Researcher: The surface this binder covers is a mostly helical face of a DUF2087 domain-containing protein from Burkholderia, with hydrophobic side chains flanked by charged ones.

The target is: MVSKKGITLGNMSSPDMTVTLAMASVCIPANVALAENAVNQALRQWLDEEGAMLRIDHVELRRTLIDMGYWQRDGFGRTYERRPLPDDDPAREHVAVLESIEITRFVADARARNEALRAQRMAAHAQKS

The starting 63-residue minibinder is: MSKYDLLVEYVVGEIPGIEKLLSSKFFRRKLRKLVREHAKEDPEIAEIQAEEARRRLEEERRQ

The two are predicted to dock like this:
Amino acid sequence: MVSKKGITLGNMSSPDMTVTLAMASVCIPANVALAENAVNQALRQWLDEEGAMLRIDHVELRRTLIDMGYWQRDGFGRTYERRPLPDDDPAREHVAVLESIEITRFVADARARNEALRAQRMAAHAQKS
Amino acid sequence: MSKYDLLVEYVVGEIPGIEKLLSSKFFRRKLRKLVREHAKEDPEIAEIQAEEARRRLEEERRQ
């Protein structure tokens, strides 16, 4: 029996559950296989932050992410990684969007823009001299 | 409009497909938290992005 605080996945609408699972699934990086303890740490941290409204523990969330196809385990149960979603799964686009908003992408785009602005200012100063 | 509202507008304008997530209260909370963290980590970059969003909104209003 769990506390009444929070919402279970079963009580969410299907679209909200899909978005929420997609949000949880990106708590580990793409194309990296992680040991169970690293995955558990990432899930606990996610549940403390973005997932704080959920009434679920990290073991159940990990199992759900595998069962719903967001993650895969190796055949020996030692490592976990993100699984490519099928082209016709609406979650595929959600995951792609969530990856696009990562802080690293913002920094890279802004640095390229700053470099262009600096080059423009350097060219203007060269014309005056 | 707050600096954080402008940063949300910037992100929304940059990412195709994001509109499908905007109806989710859980996603909107994530997005606002993410832009707040970004503004703390990289305030110069965040200011550039907020100013870009402001220019885009002013351009839309004139048209």
């Amino acid at each position: 029996m769990v506390s009444k605080k929070g919402i279970t996945l079963g009580n969410m609408s299907s679209p909200d559950m899909t978005v929420t699972l997609a949000m949880a699934s990106v708590c580990i990086p793409a194309n990296v296989a992680l040991a169970e303890n690293a995955v558990n740490q990432a899930l606990r941290q996610w549940l403390d932050e973005e997932g704080a409204m959920l009434r679920i523990d990290h073991v159940e969330l990990r199992r759900t992410l595998i069962d719903m196809g967001y993650w895969q385990r190796d055949g020996f149960g030692r490592t976990y990684e993100r699984r490519p979603l099928p082209d016709d799964d609406p979650a595929r686009e959600h995951v792609a969007v969530l990856e696009s908003i990562e802080i690293t992408r913002f920094v890279a785009d802004a640095r390229a823009r700053n470099e262009a602005l600096r080059a423009q200012r350097m060219a203007a100063h060269a014309q005056k001299s | 409009m707050s600096k954080y509202d402008l940063l949300v507008e910037y992100v929304v304008g940059e990412i195709p497909g994001i509109e499908k997530l905007l109806s989710s209260k859980f996603f909107r909370r994530k997005l606002r938290k993410l832009v707040r963290e970004h503004a703390k980590e990289d305030p110069e970059i965040a200011e550039i992005q907020a100013e870009e969003a402001r220019r885009r909104l002013e351009e839309e209003r004139r048209q």

Modeller: Every structure and outcome here is a computer prediction, not a measurement. Each trial is compared with the incumbent, the best design so far.

Researcher: Is I15F+L21G+F26S+V35Y predicted to outperform the starting design?

Modeller: No, it falls far short, with no reliable placement on the target. Binder Leu21, in helix 2, originally nestles among target Val19, His94, Val97 and Leu98, while Phe26, in helix 3, covers target Met12, Met23 and Met53. Glycine and serine plausibly leave those surfaces bare, though the larger rings at 15 and 35 could also contribute.

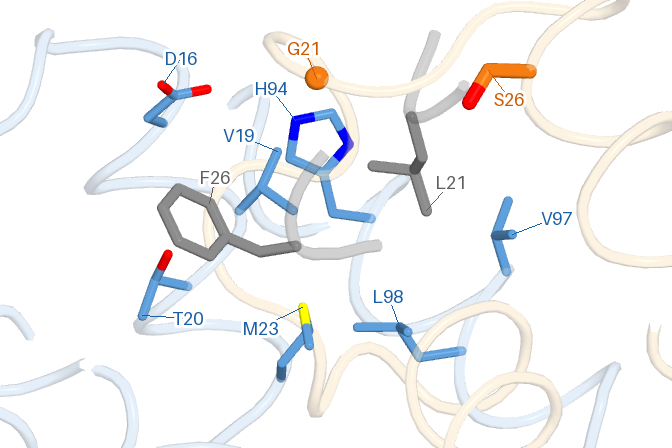
F26S and L21G, overlaid on the earlier pose near target Val19, Met23, His94 and Leu98, with old side chains gray, new ones orange and target residues blue. These views use one predicted model apiece and draw its polar contacts as dashes; the text goes by what most predictions agree on, which may be fewer bonds.

Researcher: Is L21Q expected to bind better or worse?

Modeller: Worse. Glutamine hydrogen-bonds to target His94 and still touches Val97, but lets go of Val19 and Leu98. A polar bond seems poor compensation for that hydrophobic contact.

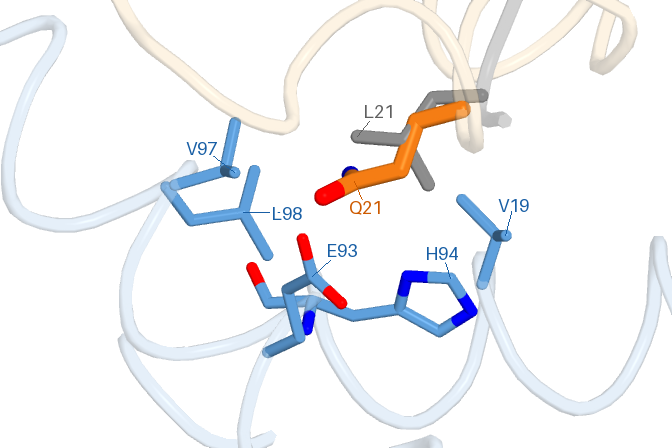
L21Q beside target Val19, His94, Val97 and Leu98.

Researcher: Assume I15F+I18V+D42L+E52F are introduced. Is binding predicted to drop?

Modeller: Yes, it drops. Phe15, in a binder loop, adds target Phe106 to its neighbours Ser100 and Ile101. Val18 trades target Val97 for Ile101, Leu42 meets target Phe106 and Val107, and Phe52 finds no lasting partner. Meanwhile binder Lys30 loses target Leu98, and His38 loses Phe106. The added hydrophobic contacts may come at the expense of existing ones.

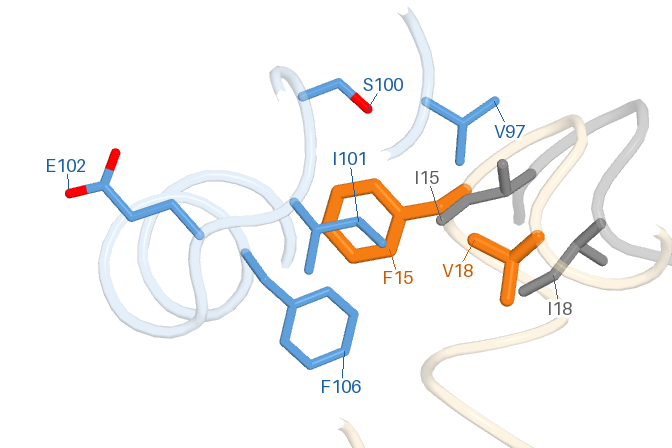
I15F and I18V near target Val97, Ser100, Ile101 and Phe106.

Researcher: Is predicted binding preserved with S24P?

Modeller: No, it is greatly reduced, and the complex becomes uncertain. Binder Ser24 rests against target Val19 in the loop between helices 2 and 3. Proline restricts the backbone and removes an amide hydrogen, which may disrupt the turn that positions both helices.

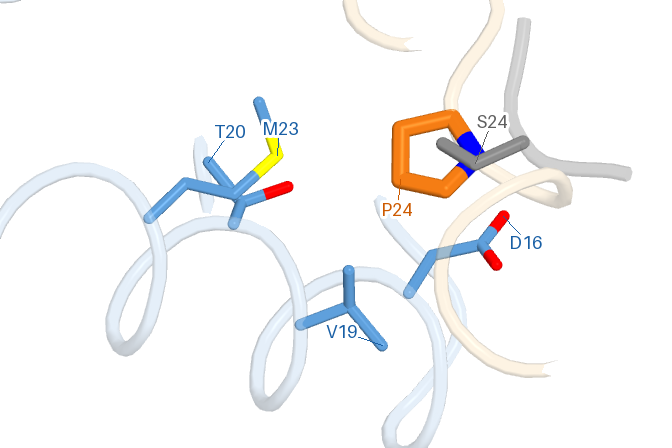
S24P near target Asp16, Val19, Thr20 and Met23.

Researcher: Will K30F strengthen predicted engagement?

Modeller: No, it stays about level. Phenylalanine keeps target Met23 and Glu50 as neighbours, but gives up lysine's salt bridge to Glu50 and its contact with Leu98. The binder shifts: Glu14 and Ile15 reach target Phe106 and Ser24 hydrogen-bonds to target Asp16, while Ile18 and Leu21 leave target Val97. Gains and losses apparently cancel, so Lys30 stays.

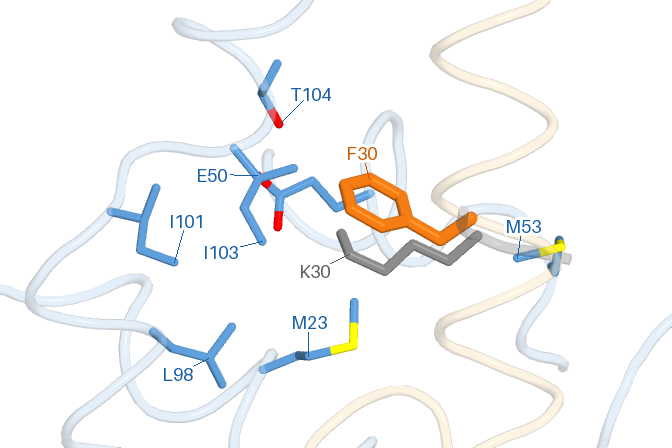
K30F beside target Met23, Glu50 and Leu98.

Researcher: If the binder carries I15R+P16K+F27A+K33R, does modelled binding get stronger?

Modeller: No, it weakens sharply, leaving no trustworthy arrangement. Alanine removes the helix 3 ring that lies against target Leu98 and Ile101, and Arg15 puts charge where isoleucine meets target Ser100 and Ile101. Either could hurt, but neither is separable from losing the loop proline or altering binder Lys33, which pairs with target Glu49.

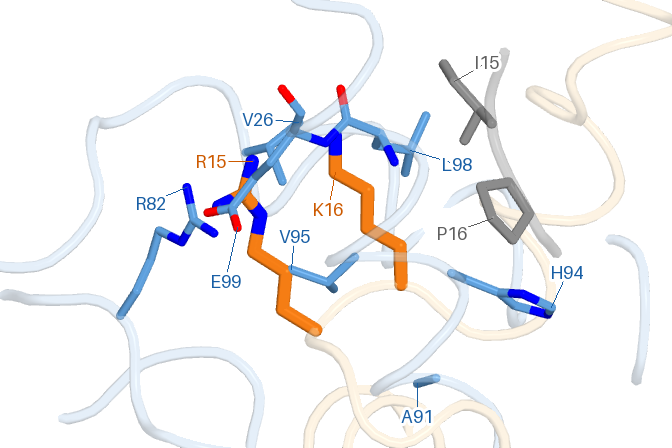
I15R and P16K, overlaid on the earlier pose near target His94, Val95, Leu98 and Glu99.

Researcher: Does L21K beat the incumbent in the predictions?

Modeller: No, it does far worse, without a credible docked structure. Burying a charge among target Val19, Val97 and Leu98 is probably costly. Together with the glutamine result, this suggests the site prefers a nonpolar side chain.

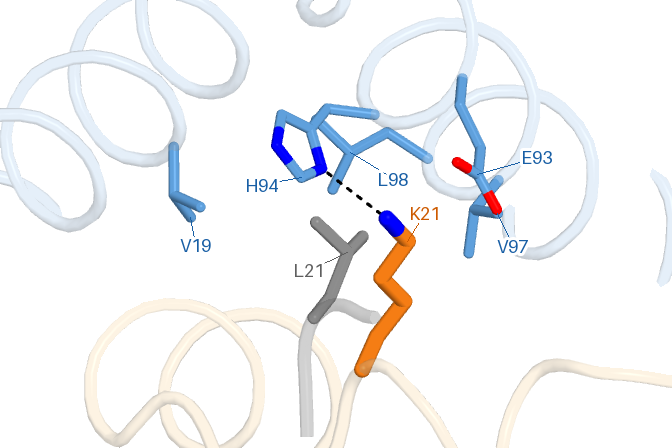
L21K among target Val19, His94, Val97 and Leu98.

Researcher: Would F26L+L34M+H38I+D42H be a better or worse predicted binder?

Modeller: Better, and it becomes the incumbent. In helix 3, Leu26 keeps target Met23 and Met53 and exchanges Met12 for Leu54. Flexible Met34 reaches beyond target Ile101 to Phe106, while Ile38 holds target Ile103 but not Phe106. In the following loop, His42 settles against target Val107, which aspartate only grazes. Binder Leu21 loses target Val97. The hydrophobic fit may be better overall, but the credit belongs to the group.

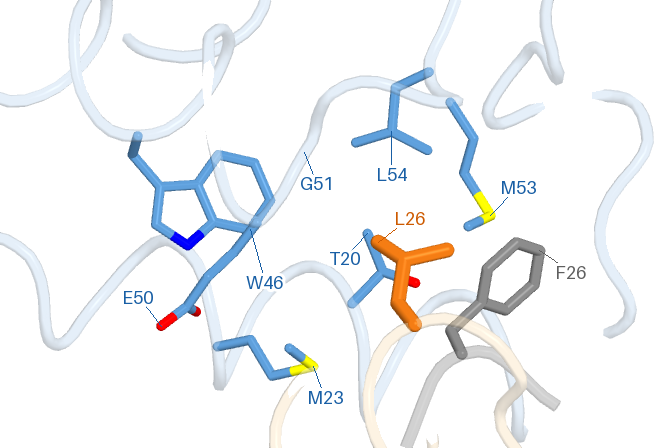
F26L near target Met23, Met53 and Leu54.

Researcher: Suppose I48F is added. Does predicted binding fall?

Modeller: No, it rises, and Phe48 is carried forward. In binder helix 4, isoleucine reaches only target Asn114, whereas the ring also spans Leu117 and Arg118. Its broad face probably suits the leucine and the arginine's long stem. Binder Tyr10 also gains a hydrogen bond to target Arg113, although some contacts elsewhere lapse.

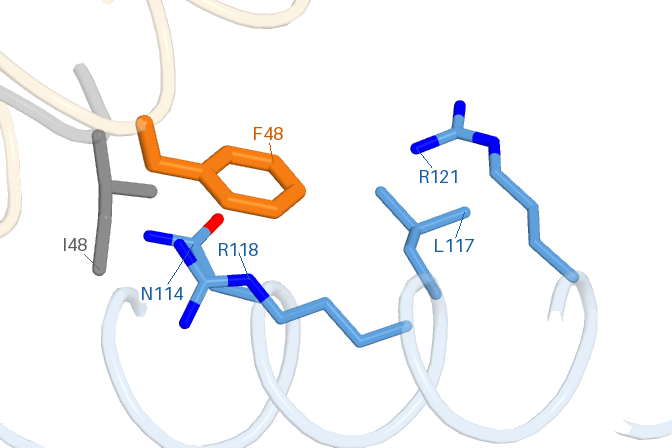
I48F beside target Asn114, Leu117, Arg118 and Arg121.

Researcher: Does modelled binding survive V35I?

Modeller: It survives and improves, so Ile35 joins the incumbent. Neither side chain at this helix 3 position steadily touches the target. Elsewhere, binder Ile15 and Ile18 gain target Val97 and Lys30 regains Leu98, while Tyr10 and Glu14 leave target Phe106. The extra carbon may adjust the binder's own packing, but the contacts don't settle the cause.

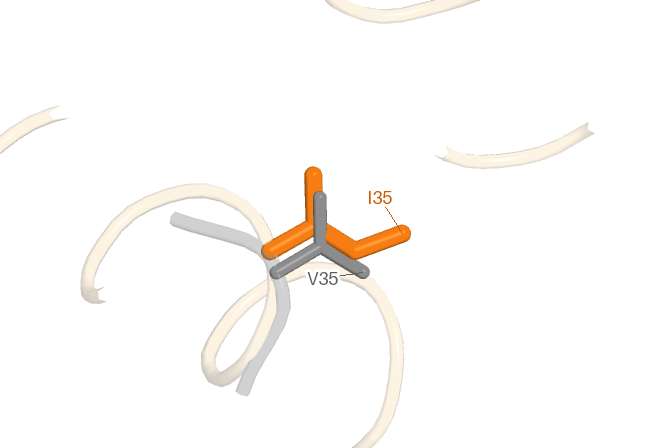
V35I, with no target residue close enough to be drawn.

Researcher: Is I38H expected to tighten the binder's hold?

Modeller: No, it loosens it greatly. In the incumbent, Ile38 touches target Ile103 and Phe106. Restoring the original histidine keeps both and adds Val107, but binder Ile15 loses target Val97, and Lys30 loses Leu98 and Ile101. A polar ring may sit badly on this greasy patch and displace the binder, despite touching more of it.

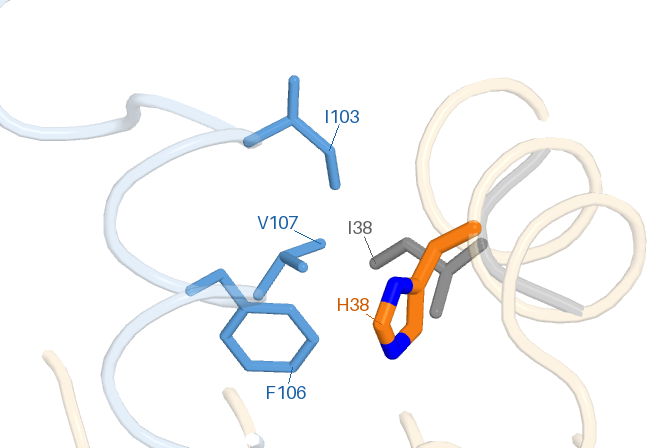
I38H against target Ile103, Phe106 and Val107.

Researcher: With V11L+E37D+I45L+E52V, would predicted binding strengthen?

Modeller: No, it would weaken. The binder shifts, and Leu11 in helix 1 leaves target Phe106, merely brushing Thr104. Asp37 swaps target Ile103 for a salt bridge with Arg105. Leu45 meets target Ala108 instead of Val107, Ala110 and Arg111, and Val52 forfeits the salt bridge to target Arg121. Binder Tyr10 and Glu14 also release target Arg113. Even conservative substitutions can apparently unsettle the fit, though no single culprit emerges.

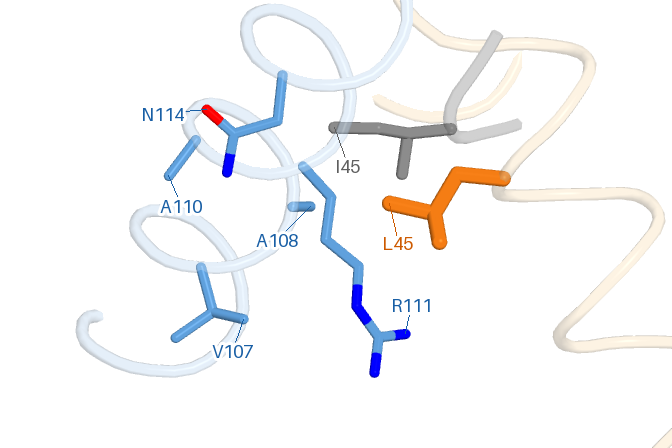
I45L near target Val107, Ala108, Ala110 and Arg111.

Researcher: Is S23G computed to outperform the incumbent?

Modeller: No, they perform alike, and serine stays. Either residue in this binder loop only skims target Asp16, so the side chain seems to matter little. Binder His42 loses its hydrogen bond to target Arg111 without evident cost.

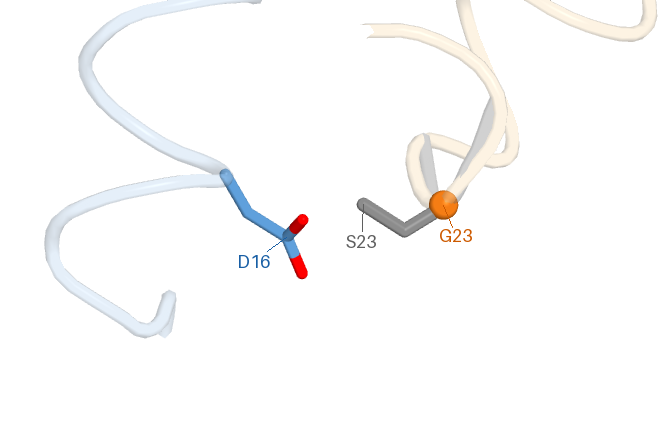
S23G beside target Asp16.

Researcher: Does the prediction for G17P+K30L+H42D+F48E come out better or worse?

Modeller: Far worse, with no dependable binding mode. Glu48 removes the ring covering target Leu117 and Arg118, Asp42 puts charge beside target Val107, and Pro17 stiffens a binder loop. Leu30 cannot pair with target Glu50, but phenylalanine's earlier tolerance there argues against blaming that alone.

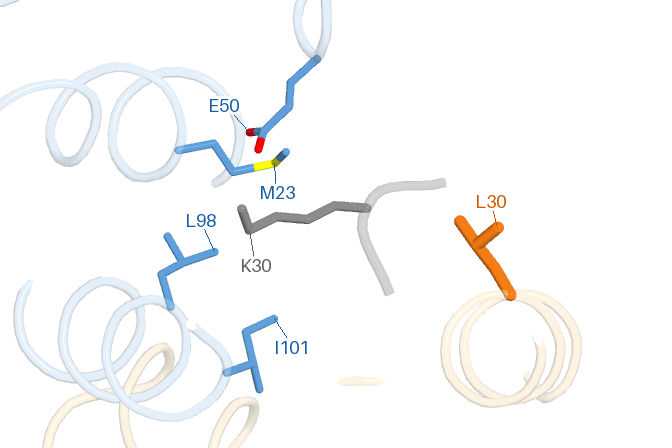
K30L, overlaid on the earlier pose near target Met23, Glu50, Leu98 and Ile101.

Researcher: Assume H42Y is introduced. Is a drop predicted?

Modeller: Yes, a large one. Tyrosine still touches target Val107 but lacks histidine's hydrogen bond to Arg111. That bond also disappears harmlessly with S23G, so the likelier problem is bulk nudging helix 4 away: binder Ile45 loses target Val107 and Ala110. Binder Tyr10 loses its bond to target Arg113 too.

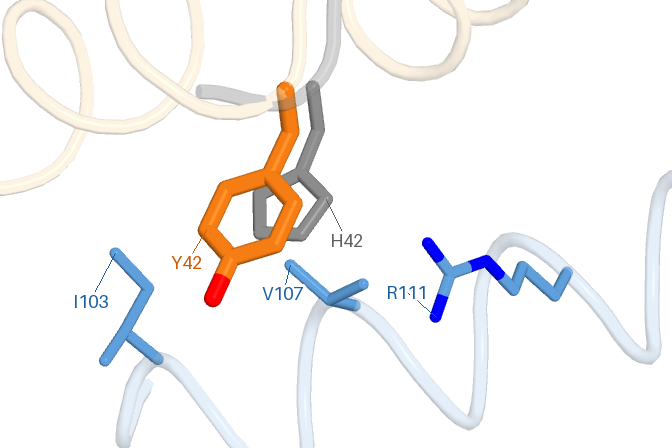
H42Y near target Ile103, Val107 and Arg111.

Researcher: Is expected binding maintained with E37W?

Modeller: No, it is reduced. Tryptophan touches target Ile103 as glutamate does, and binder Met34 now reaches it too. Yet binder Ile45 again leaves target Val107 and Ala110, and Tyr10 loses its bond to Arg113. A bulky ring on helix 3 may disturb the seating of neighbouring helices.

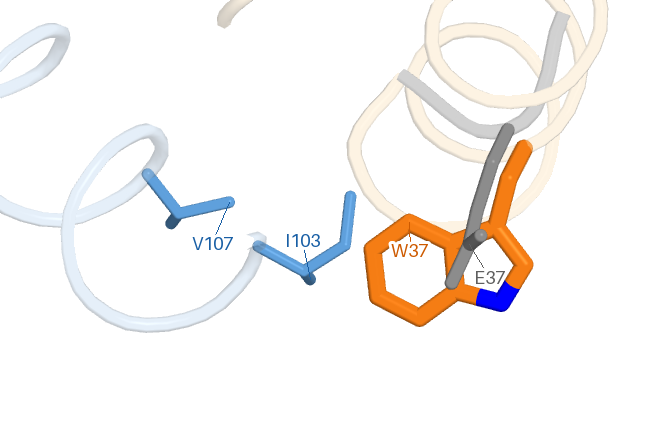
E37W beside target Ile103 and Val107.

Researcher: Will F27S+K30E+F48L+E52N engage the target more strongly in the predictions?

Modeller: No, much less strongly, and no convincing complex forms. Ser27 removes the ring against target Val97, Leu98 and Ile101, while Glu30 would face like-charged target Glu50. Leu48 shrinks the side chain covering target Leu117, and Asn52 cannot form a salt bridge with target Arg121. Any of these could contribute.

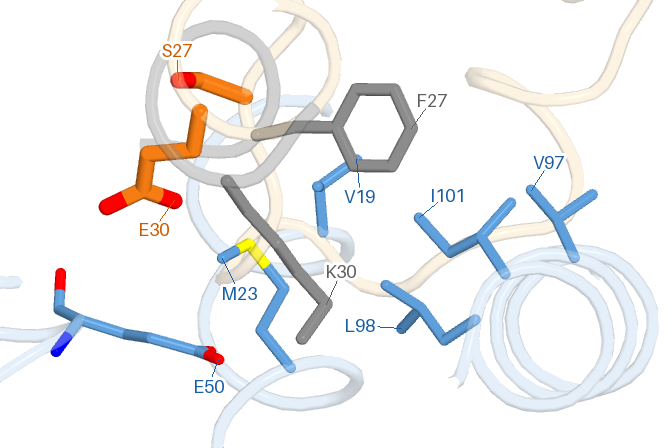
K30E and F27S, overlaid on the earlier pose near target Glu50, Val97, Leu98 and Ile101.

Researcher: If the binder carries G17R+K25F+K30I+M34D, does computed binding get stronger?

Modeller: No, it becomes far weaker, and the binder's position is unresolved. Asp34 would bring charge against target Ile101 and Phe106, a plausible liability. However, Arg17 also replaces a flexible loop glycine, Phe25 alters a contact with target Met53, and Ile30 removes the pairing with target Glu50, so the cause stays open.

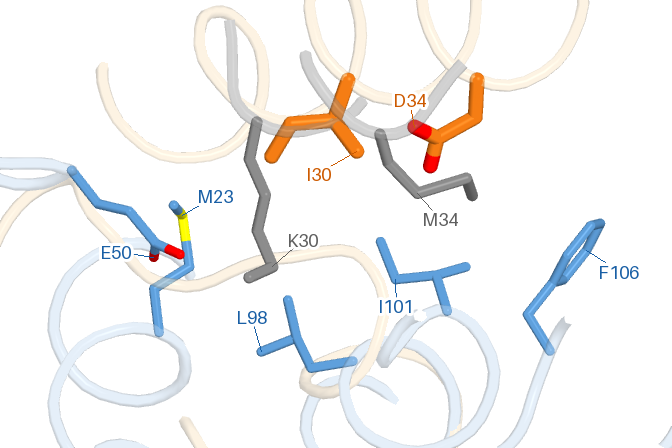
K30I and M34D, overlaid on the earlier pose near target Met23, Glu50, Ile101 and Phe106.

Researcher: Which design is best overall?

Modeller: The one carrying F26L+L34M+V35I+H38I+D42H+I48F. It has a confidently modelled interface and is predicted to bind far better than the start.

Its sequence is: MSKYDLLVEYVVGEIPGIEKLLSSKLFRRKLRKMIREIAKEHPEIAEFQAEEARRRLEEERRQ

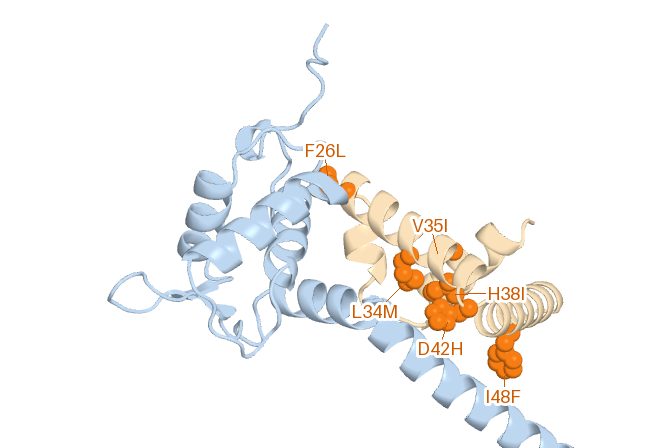
The final complex, with the target pale blue, the binder pale orange and side chains that differ from the start as orange spheres.

Researcher: What does this target want from a binder?

Modeller: The predictions favor well-fitted hydrophobic side chains: Leu21 among target Val19, His94, Val97 and Leu98, Ile38 on target Ile103 and Phe106, and aromatic Phe48 over target Leu117 and Arg118. Behind the interface, they prefer isoleucine to valine at binder position 35. Leu26 by target Met23 and Met53, Phe27 and Met34 by target Ile101, and Ile45 by target Val107 complete the nonpolar surface, though none is changed in isolation.

Around it, binder Lys20, Lys30, Glu14, Glu44 and Glu52 pair with target Glu93, Glu50, Arg113, Arg111 and Arg121 respectively, though Lys30 appears replaceable by phenylalanine in the starting design. The predictions disfavor polar or charged residues at binder position 21, proline at 24, tryptophan at 37, histidine at 38, and tyrosine in place of the smaller His42.